Fitting a minibinder to a TIR domain

The surface covered by this binder combines one face of a helix, neighboring strands and the loops around them, with nonpolar side chains bordered by charged ones. It belongs to the target, a TIR domain-containing protein from Pentapetalae. All structures and binding effects described here come from computation, and none has been measured.

Target sequence: MDIEDNVSSSSSHPHWSYDVFLSFRGEDTRKSFVDHLYTTLHDKGIHAFRDDKELSRGKSISPELVKAIERSRFAVVIFSKNYADSSWCLEELTKIVECNKLRGQTLIPVFYSVDPSVVRKQKGSYGDAFAKHEENLKGSDESYKIQRWRDALKDAANISGFDVQHMEDG

Starting binder, 79 residues: MSLFSFLFSDADDDDEDNDDVRRMRIIAAVLFEVVISDASASSSDDDDDSGSSAVRRLKRQLKEMIRSYLRYVRRRRRR

Structure prediction before any mutation:
């Protein structure tokens, strides 16, 4: 195609579709928290993707979701009590951690009323979630995912993040 | 002193010209504001003096995150 016309894809921005990919379990966080975060980011000129609302079209493991993750400058992951119950969240996280390691995407973990050590070591509610995942996938050809999910949680929880807890005052 | 000044006191001139650093500044500030707003809505009566302690802790956590990010950006620039 001729060089000079330059109408579409030759804009000068760096192939990012989003500045921030937001990964969260909607049932755990107050609706106002994520909505507030999203709208405030947007008001400040930061374009954010919310994983359940913009690409929710009934596709399993959506290529659009993978592309949104890969084309985001930053990923903000909100670790909440039941985040690890969702295999969808864990698959999403695995891809985010992969992009962090291979593409230099910056991962910002937010520990929303969950201790980082619970996430890192899969204890408490995260331990319970993995007991179920291990039983559900025992003997299947997908059992390799368990360790990938554990590794992703450990890697993400070792990144300096933002800890939203009221429990340790003092 | 503004939150931006505190959080990015370790940034040099090259950091300030970086588009990703500029976006990180905004994202960090938004995260802090939204988190503090959420915490205030949850339990305001315990927050007076311990809220000041919690706010300082959150600022330190955020500054350490930003320091790690600046080290990462600087290493990539030097390659």
């Amino acid at each position: 195609m001729d060089i000079e016309d330059n109408v579409s894809s030759s804009s000068s921005h760096p192939h990012w579709s989003y500045d921030v990919f937001l990964s969260f379990r909607g049932e755990d966080t107050r609706k106002s928290f994520v909505d507030h975060l999203y709208t405030t980011l947007h008001d400040k000129g930061i374009h954010a993707f919310r994983d359940d609302k913009e690409l929710s079209r009934g596709k399993s493991i959506s290529p659009e979701l993978v592309k949104a993750i890969e084309r985001s400058r930053f990923a903000v992951v909100i670790f909440s009590k039941n985040y690890a119950d969702s295999s969808w969240c864990l698959e999403e996280l695995t891809k985010i951690v992969e992009c962090n390691k291979l593409r230099g995407q910056t991962l910002i973990p937010v520990f929303y009323s969950v201790d980082p050590s619970v996430v890192r070591k899969q204890k408490g509610s995260y331990g319970d979630a993995f007991a179920k995942h291990e039983e559900n996938l025992k003997g299947s050809d997908e059992s390799y995912k368990i360790q990938r999910w554990r590794d992703a949680l450990k890697d993400a929880a070792n990144i300096s993040g933002f800890d939203v807890q009221h429990m340790e005052d003092g | 002193m503004s939150l931006f000044s505190f959080l990015f006191s370790d940034a040099d001139d090259d950091d300030e010209d970086n588009d990703d650093v500029r976006r990180m500044r905004i994202i960090a500030a938004v995260l802090f504001e939204v988190v503090i707003s959420d915490a205030s809505a949850s339990s305001s009566d315990d927050d007076d003096d311990s809220g000041s302690s919690a706010v300082r802790r959150l600022k330190r956590q955020l500054k350490e995150m930003i320091r790690s990010y600046l080290r990462y950006v600087r290493r990539r620039r030097r390659r």

The binder's third helix runs from Arg73 and Phe74 of the target to its Phe33 and Tyr112, while the fourth passes the target's Phe162. Each step mutates the best design so far, called the template.

The first step is A39L/G51L, and this variant's predicted affinity rises above that of the start. Ala39, in the binder's third helix, has no stable partner, whereas the longer leucine reaches target Val164 and His166. Binder Asp38 also gains a hydrogen bond to that histidine, and Leu31 meets target Phe162. Position 51 makes no lasting contact either way, so Leu39 is the likelier contributor, though it is not tested alone. Both mutations enter the template.

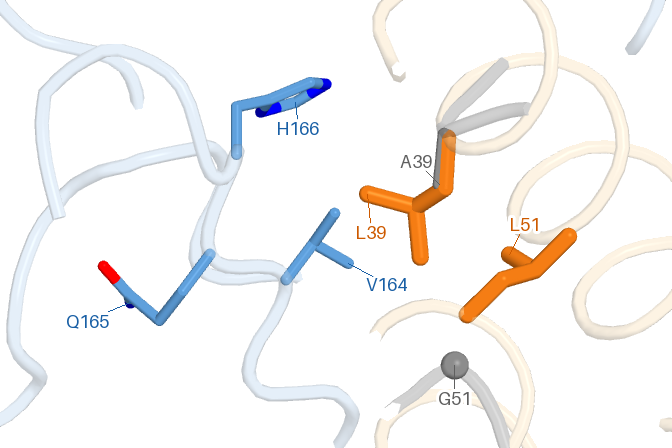
A39L/G51L, with old side chains gray, new ones orange, and target Val164, Gln165 and His166 blue. Each close-up shows one of several predicted models, with close polar atoms joined by dashes; the text goes by what most predictions agree on, which may be fewer bonds.

With V30P/F32Y, the complex is expected to form far less readily. Proline keeps the valine's contacts with target Thr40, Leu41 and Lys44, and either ring at 32 only grazes target Phe162. Proline lacks a backbone NH and may distort the third helix, which would fit the contacts lost by binder Arg23 and Ile26.

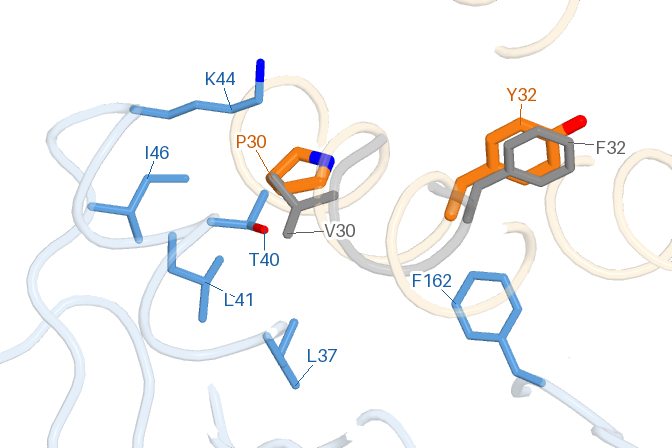
V30P/F32Y beside target Thr40, Leu41, Lys44 and Phe162.

S42Q/S68H has essentially no predicted effect, and the template stands. Binder Ser42 scarcely reaches target His166, while glutamine hydrogen bonds to both it and Tyr112. However, binder Asp38 loses its salt bridge to target Arg30, perhaps canceling the gain. Position 68 only brushes target Ser160 in either form.

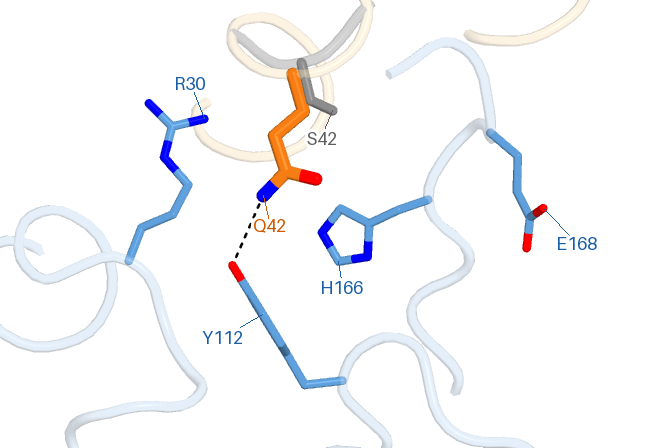
S42Q with target Arg30, Tyr112 and His166.

The L31K/L62Q variant's computed affinity sinks far below the template's. Binder Leu31 normally rests against target Leu37, Val76 and Phe162, and Leu62 meets the same phenylalanine from the fourth helix. The variant cannot be placed reliably, so its contacts are unknown. Burying a charge and an amide against this nonpolar patch is plausibly too costly.

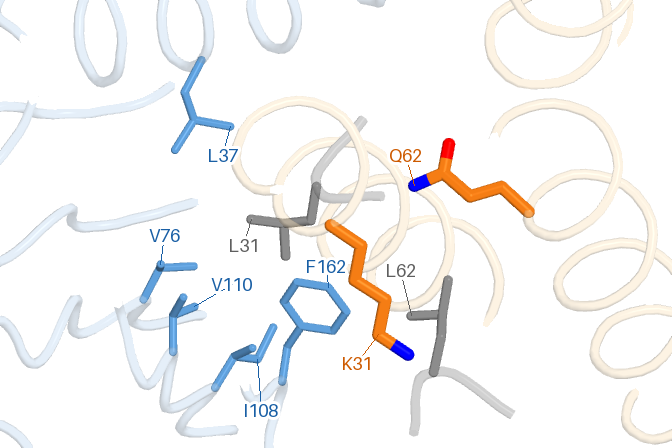
L31K/L62Q with target Leu37, Val76 and Phe162.

After V30I/L62S, the modelled complex forms about as readily as before. Isoleucine covers the same target residues as valine. Serine largely lets go of target Phe162, but binder Gln61 now lies against that ring and may compensate. Neither mutation is kept.

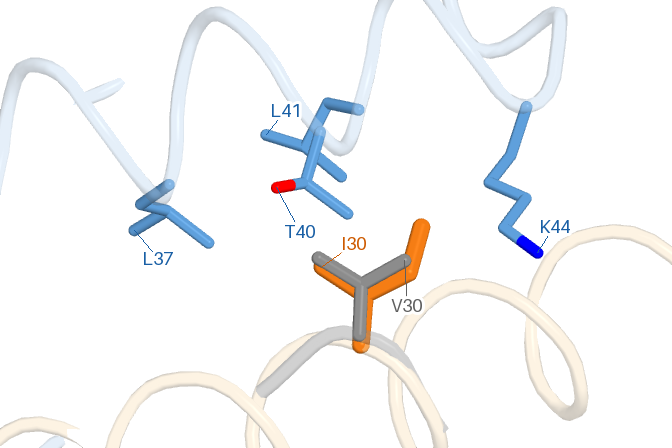
V30I beside target Thr40, Leu41 and Lys44.

V34T/Y72I is predicted to be roughly neutral and is set aside. Threonine has valine's branched shape and preserves its packing against target Phe33, His36 and Leu37. Replacing binder Tyr72 removes a hydrogen bond to the backbone of target Gly104, suggesting that this bond is dispensable.

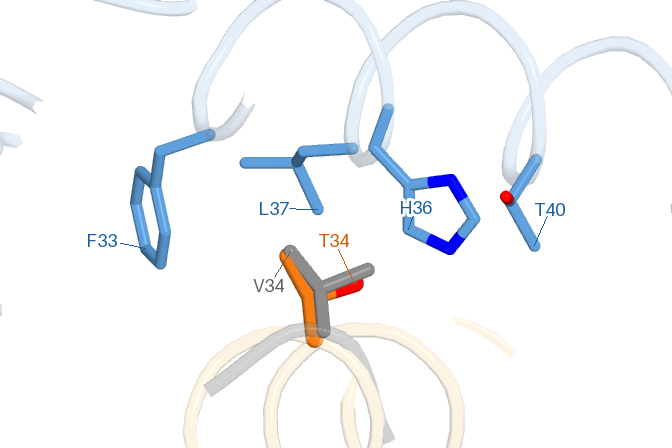
V34T with target Phe33, His36 and Leu37.

For A28F/Q61N, predicted affinity stays about level, leaving the template unchanged. Binder Ala28 hardly touches the target; phenylalanine reaches target Ile108, but binder Met24 loses its hold there. The shorter Asn61 gives up glutamine's hydrogen bond to the backbone of target Asp163. Contacts seem to be traded with little net gain.

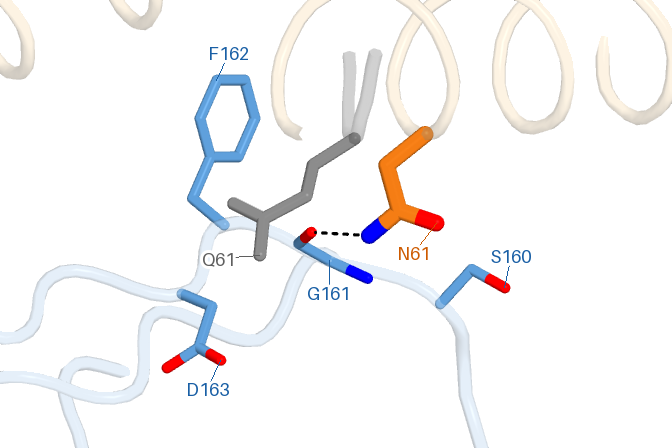
Q61N near target Gly161, Phe162 and Asp163.

If the binder takes R23L/V30I, the complex is expected to form about as readily, so the pair is not adopted. Binder Arg23 makes a salt bridge with target Asp19 but sits near the like charge of target Arg73. Leucine removes both attraction and repulsion and adds packing against target Phe74, which may even out. Ile30 again keeps valine's partners.

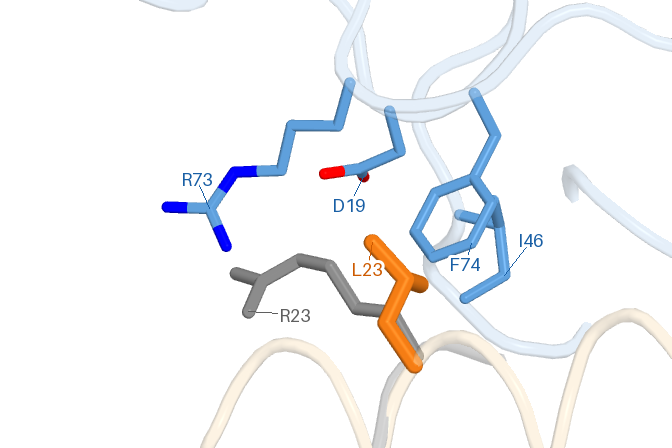
R23L among target Asp19, Ile46, Arg73 and Phe74.

R23E/V30F is computed to be strongly unfavorable. Glutamate reverses the charge pattern, pairing with target Arg73 while approaching the negative target Asp19. The binder's new Phe30 loses target Leu41 and reaches Ile46 instead. The ring may be too bulky to sit against the target helix, but its effect cannot be separated from the charge reversal.

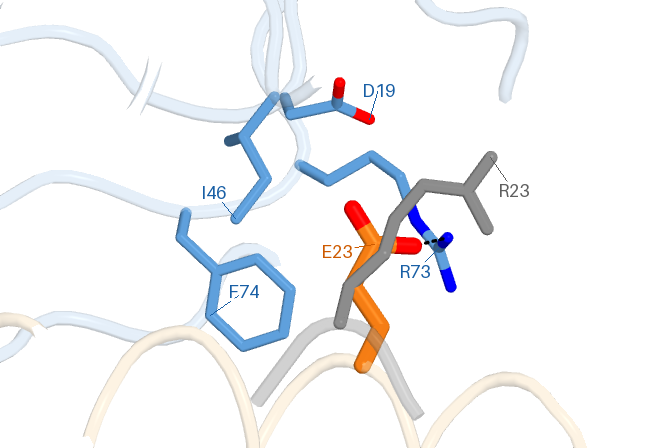
R23E with target Asp19, Arg73 and Phe74.

The D20F/S68A variant's predicted affinity falls below the template's. Binder Asp20 exchanges its salt bridge with target Arg73 for ring packing against target Phe74, which binder Tyr69 ceases to touch. Ala68 loses only a glancing contact. The original charge pair may matter, even though the binder's own Asp19 takes over a bridge to that arginine.

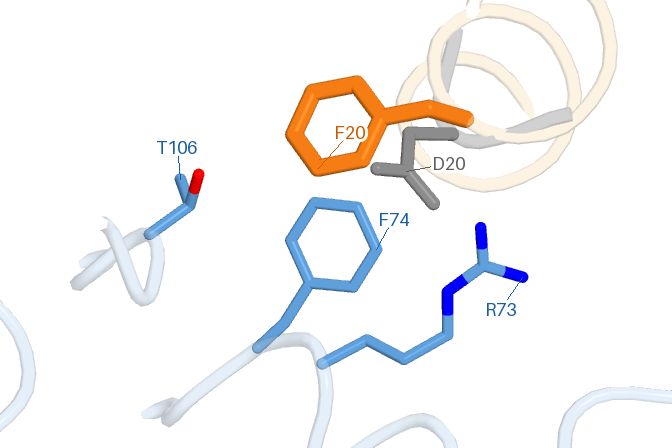
D20F beside target Arg73, Phe74 and Thr106.

With Q61N/M65V, the complex is predicted to form more readily. In the binder's fourth helix, Met65 touches target Ile108, whereas valine settles against target Ser160 and Gly161. Asn61 retains the backbone hydrogen bond to target Asp163 and packs against Gly161 and Phe162. The same asparagine lacks that bond when paired with A28F, so its fit appears to depend on its neighbors. Two shorter side chains may suit this stretch of target backbone together. Both join the template.

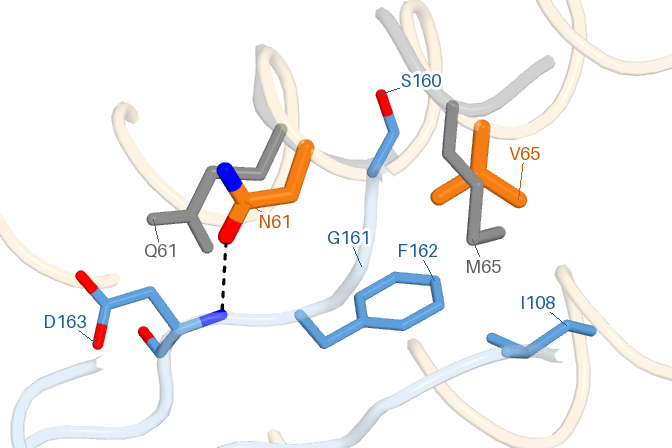
Q61N/M65V with target Ile108 and Ser160 through Asp163.

M24V/D47Q is strongly unfavorable for modelled binding. Binder Met24 spans target Phe74 and Ile108, but valine reaches only the former, and binder Leu31 loses target Val76 and Ile108. Position 47, in a binder loop, gives up just a faint contact with target Met167. Thinner nonpolar packing is the likelier explanation.

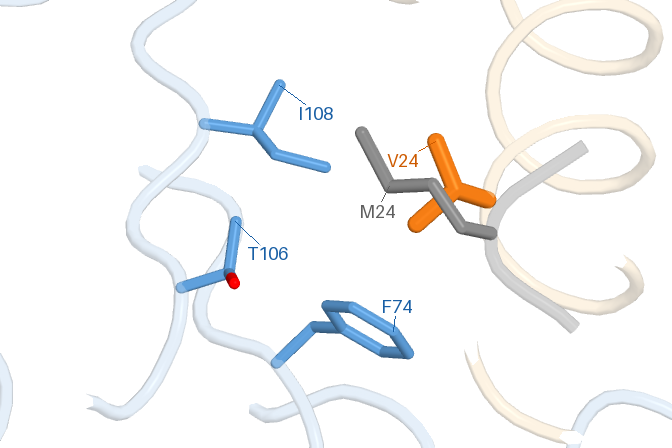
M24V with target Phe74, Thr106 and Ile108.

The S9R/V30T variant's expected affinity is about level with the template's, and it is not carried forward. Position 9, in the binder's first helix, has no regular target partner before or after. Thr30 keeps valine's packing against target Thr40 and Leu41 and hydrogen bonds to target Lys44, which also pairs with binder Glu33. These polar interactions may only repay the cost of displacing water.

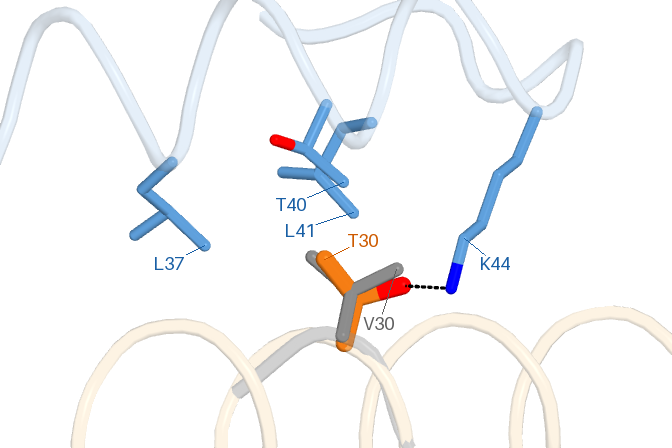
V30T beside target Thr40, Leu41 and Lys44.

Given I27M/L62W, the modelled complex forms less readily. Binder Ile27 lies against target Ile46 and Phe74; methionine goes instead to Leu41, Val76 and Ile108, and binder Leu31 loses the latter two. Trp62 meets target Phe162 as leucine does, with no new partner. Methionine may be competing with Leu31 for space, although the tryptophan's bulk could also contribute.

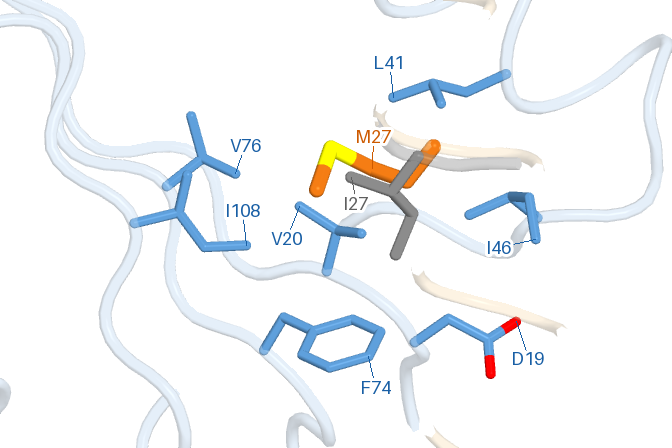
I27M among target Leu41, Ile46, Phe74, Val76 and Ile108.

V30H/L31F is predicted to be highly unfavorable. Binder His30 loses target Leu41, while Phe31 leaves target Leu37, Val76 and Ile108 for Val110 and Val164, keeping Phe162. The binder shifts on the target and sheds contacts along its third helix, as though the rings cannot fit where the smaller side chains sit.

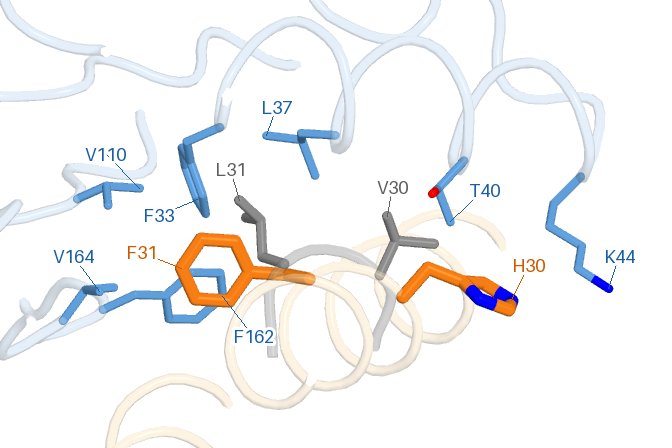
V30H/L31F with target Thr40, Lys44, Val110, Phe162 and Val164.

With I27L/V65S, computed affinity drops far below the template's. Binder Leu27 keeps target Phe74 and exchanges Ile46 for Val20, Leu41, Val76 and Ile108, so a wider reach is no guarantee of improvement. Ser65 replaces valine's packing with a hydrogen bond to the backbone of target Ser160, and binder Asn61 loses target Phe162. Either the altered branching at 27 or looser packing along the fourth helix could be responsible.

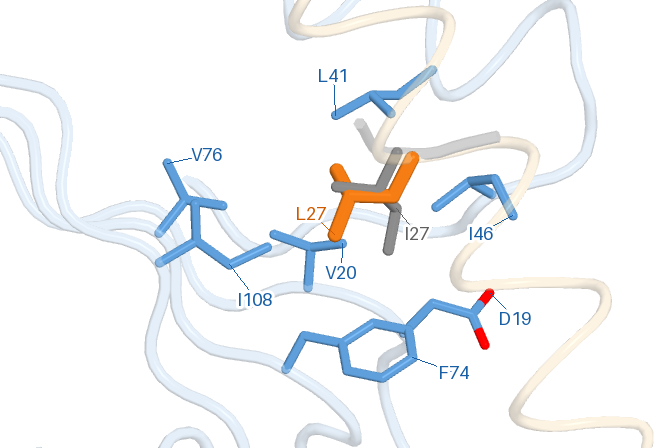
I27L among target Val20, Leu41, Phe74, Val76 and Ile108.

The best design is therefore A39L/G51L/Q61N/V65 in its final residues, reached through A39L/G51L and then Q61N/M65V. It is predicted to bind far better than the start, with a confidently modelled interface.

Final sequence: MSLFSFLFSDADDDDEDNDDVRRMRIIAAVLFEVVISDLSASSSDDDDDSLSSAVRRLKRNLKEVIRSYLRYVRRRRRR

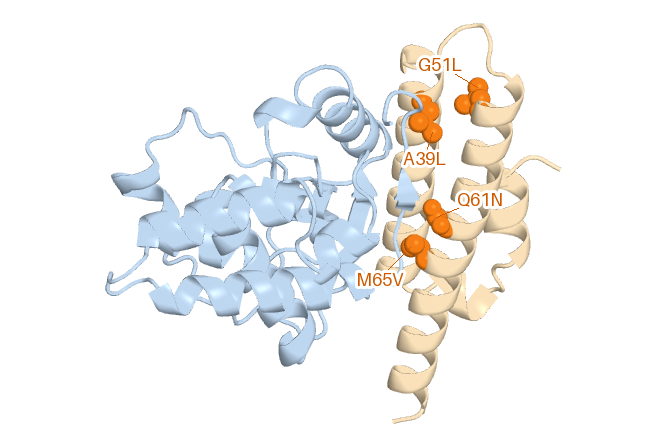
The final complex, with the target pale blue, the binder pale orange and the mutated side chains as orange spheres.

For this target, the predictions favor a third helix with a closely fitted aliphatic face: long Met24, branched Ile27, and Leu31 against target Leu37, Val76, Ile108 and Phe162. Binder position 30 accepts valine, isoleucine or threonine, and 34 accepts valine or threonine, suggesting that shape matters more than polarity there. The favored design extends this face with Leu39 against target Val164 and His166, and keeps Asp20 opposite target Arg73. On the fourth helix, it pairs compact Asn61 and Val65 along target Ser160 to Asp163.

The changes to avoid, each inferred from paired mutations, are proline or rings at binder position 30, charge or a ring at 31, shortening 24, reshaping 27, and replacing the acid at 20 with a ring. Extra hydrogen bonds at the rim bring no clear predicted benefit, so preserving the central nonpolar fit comes first.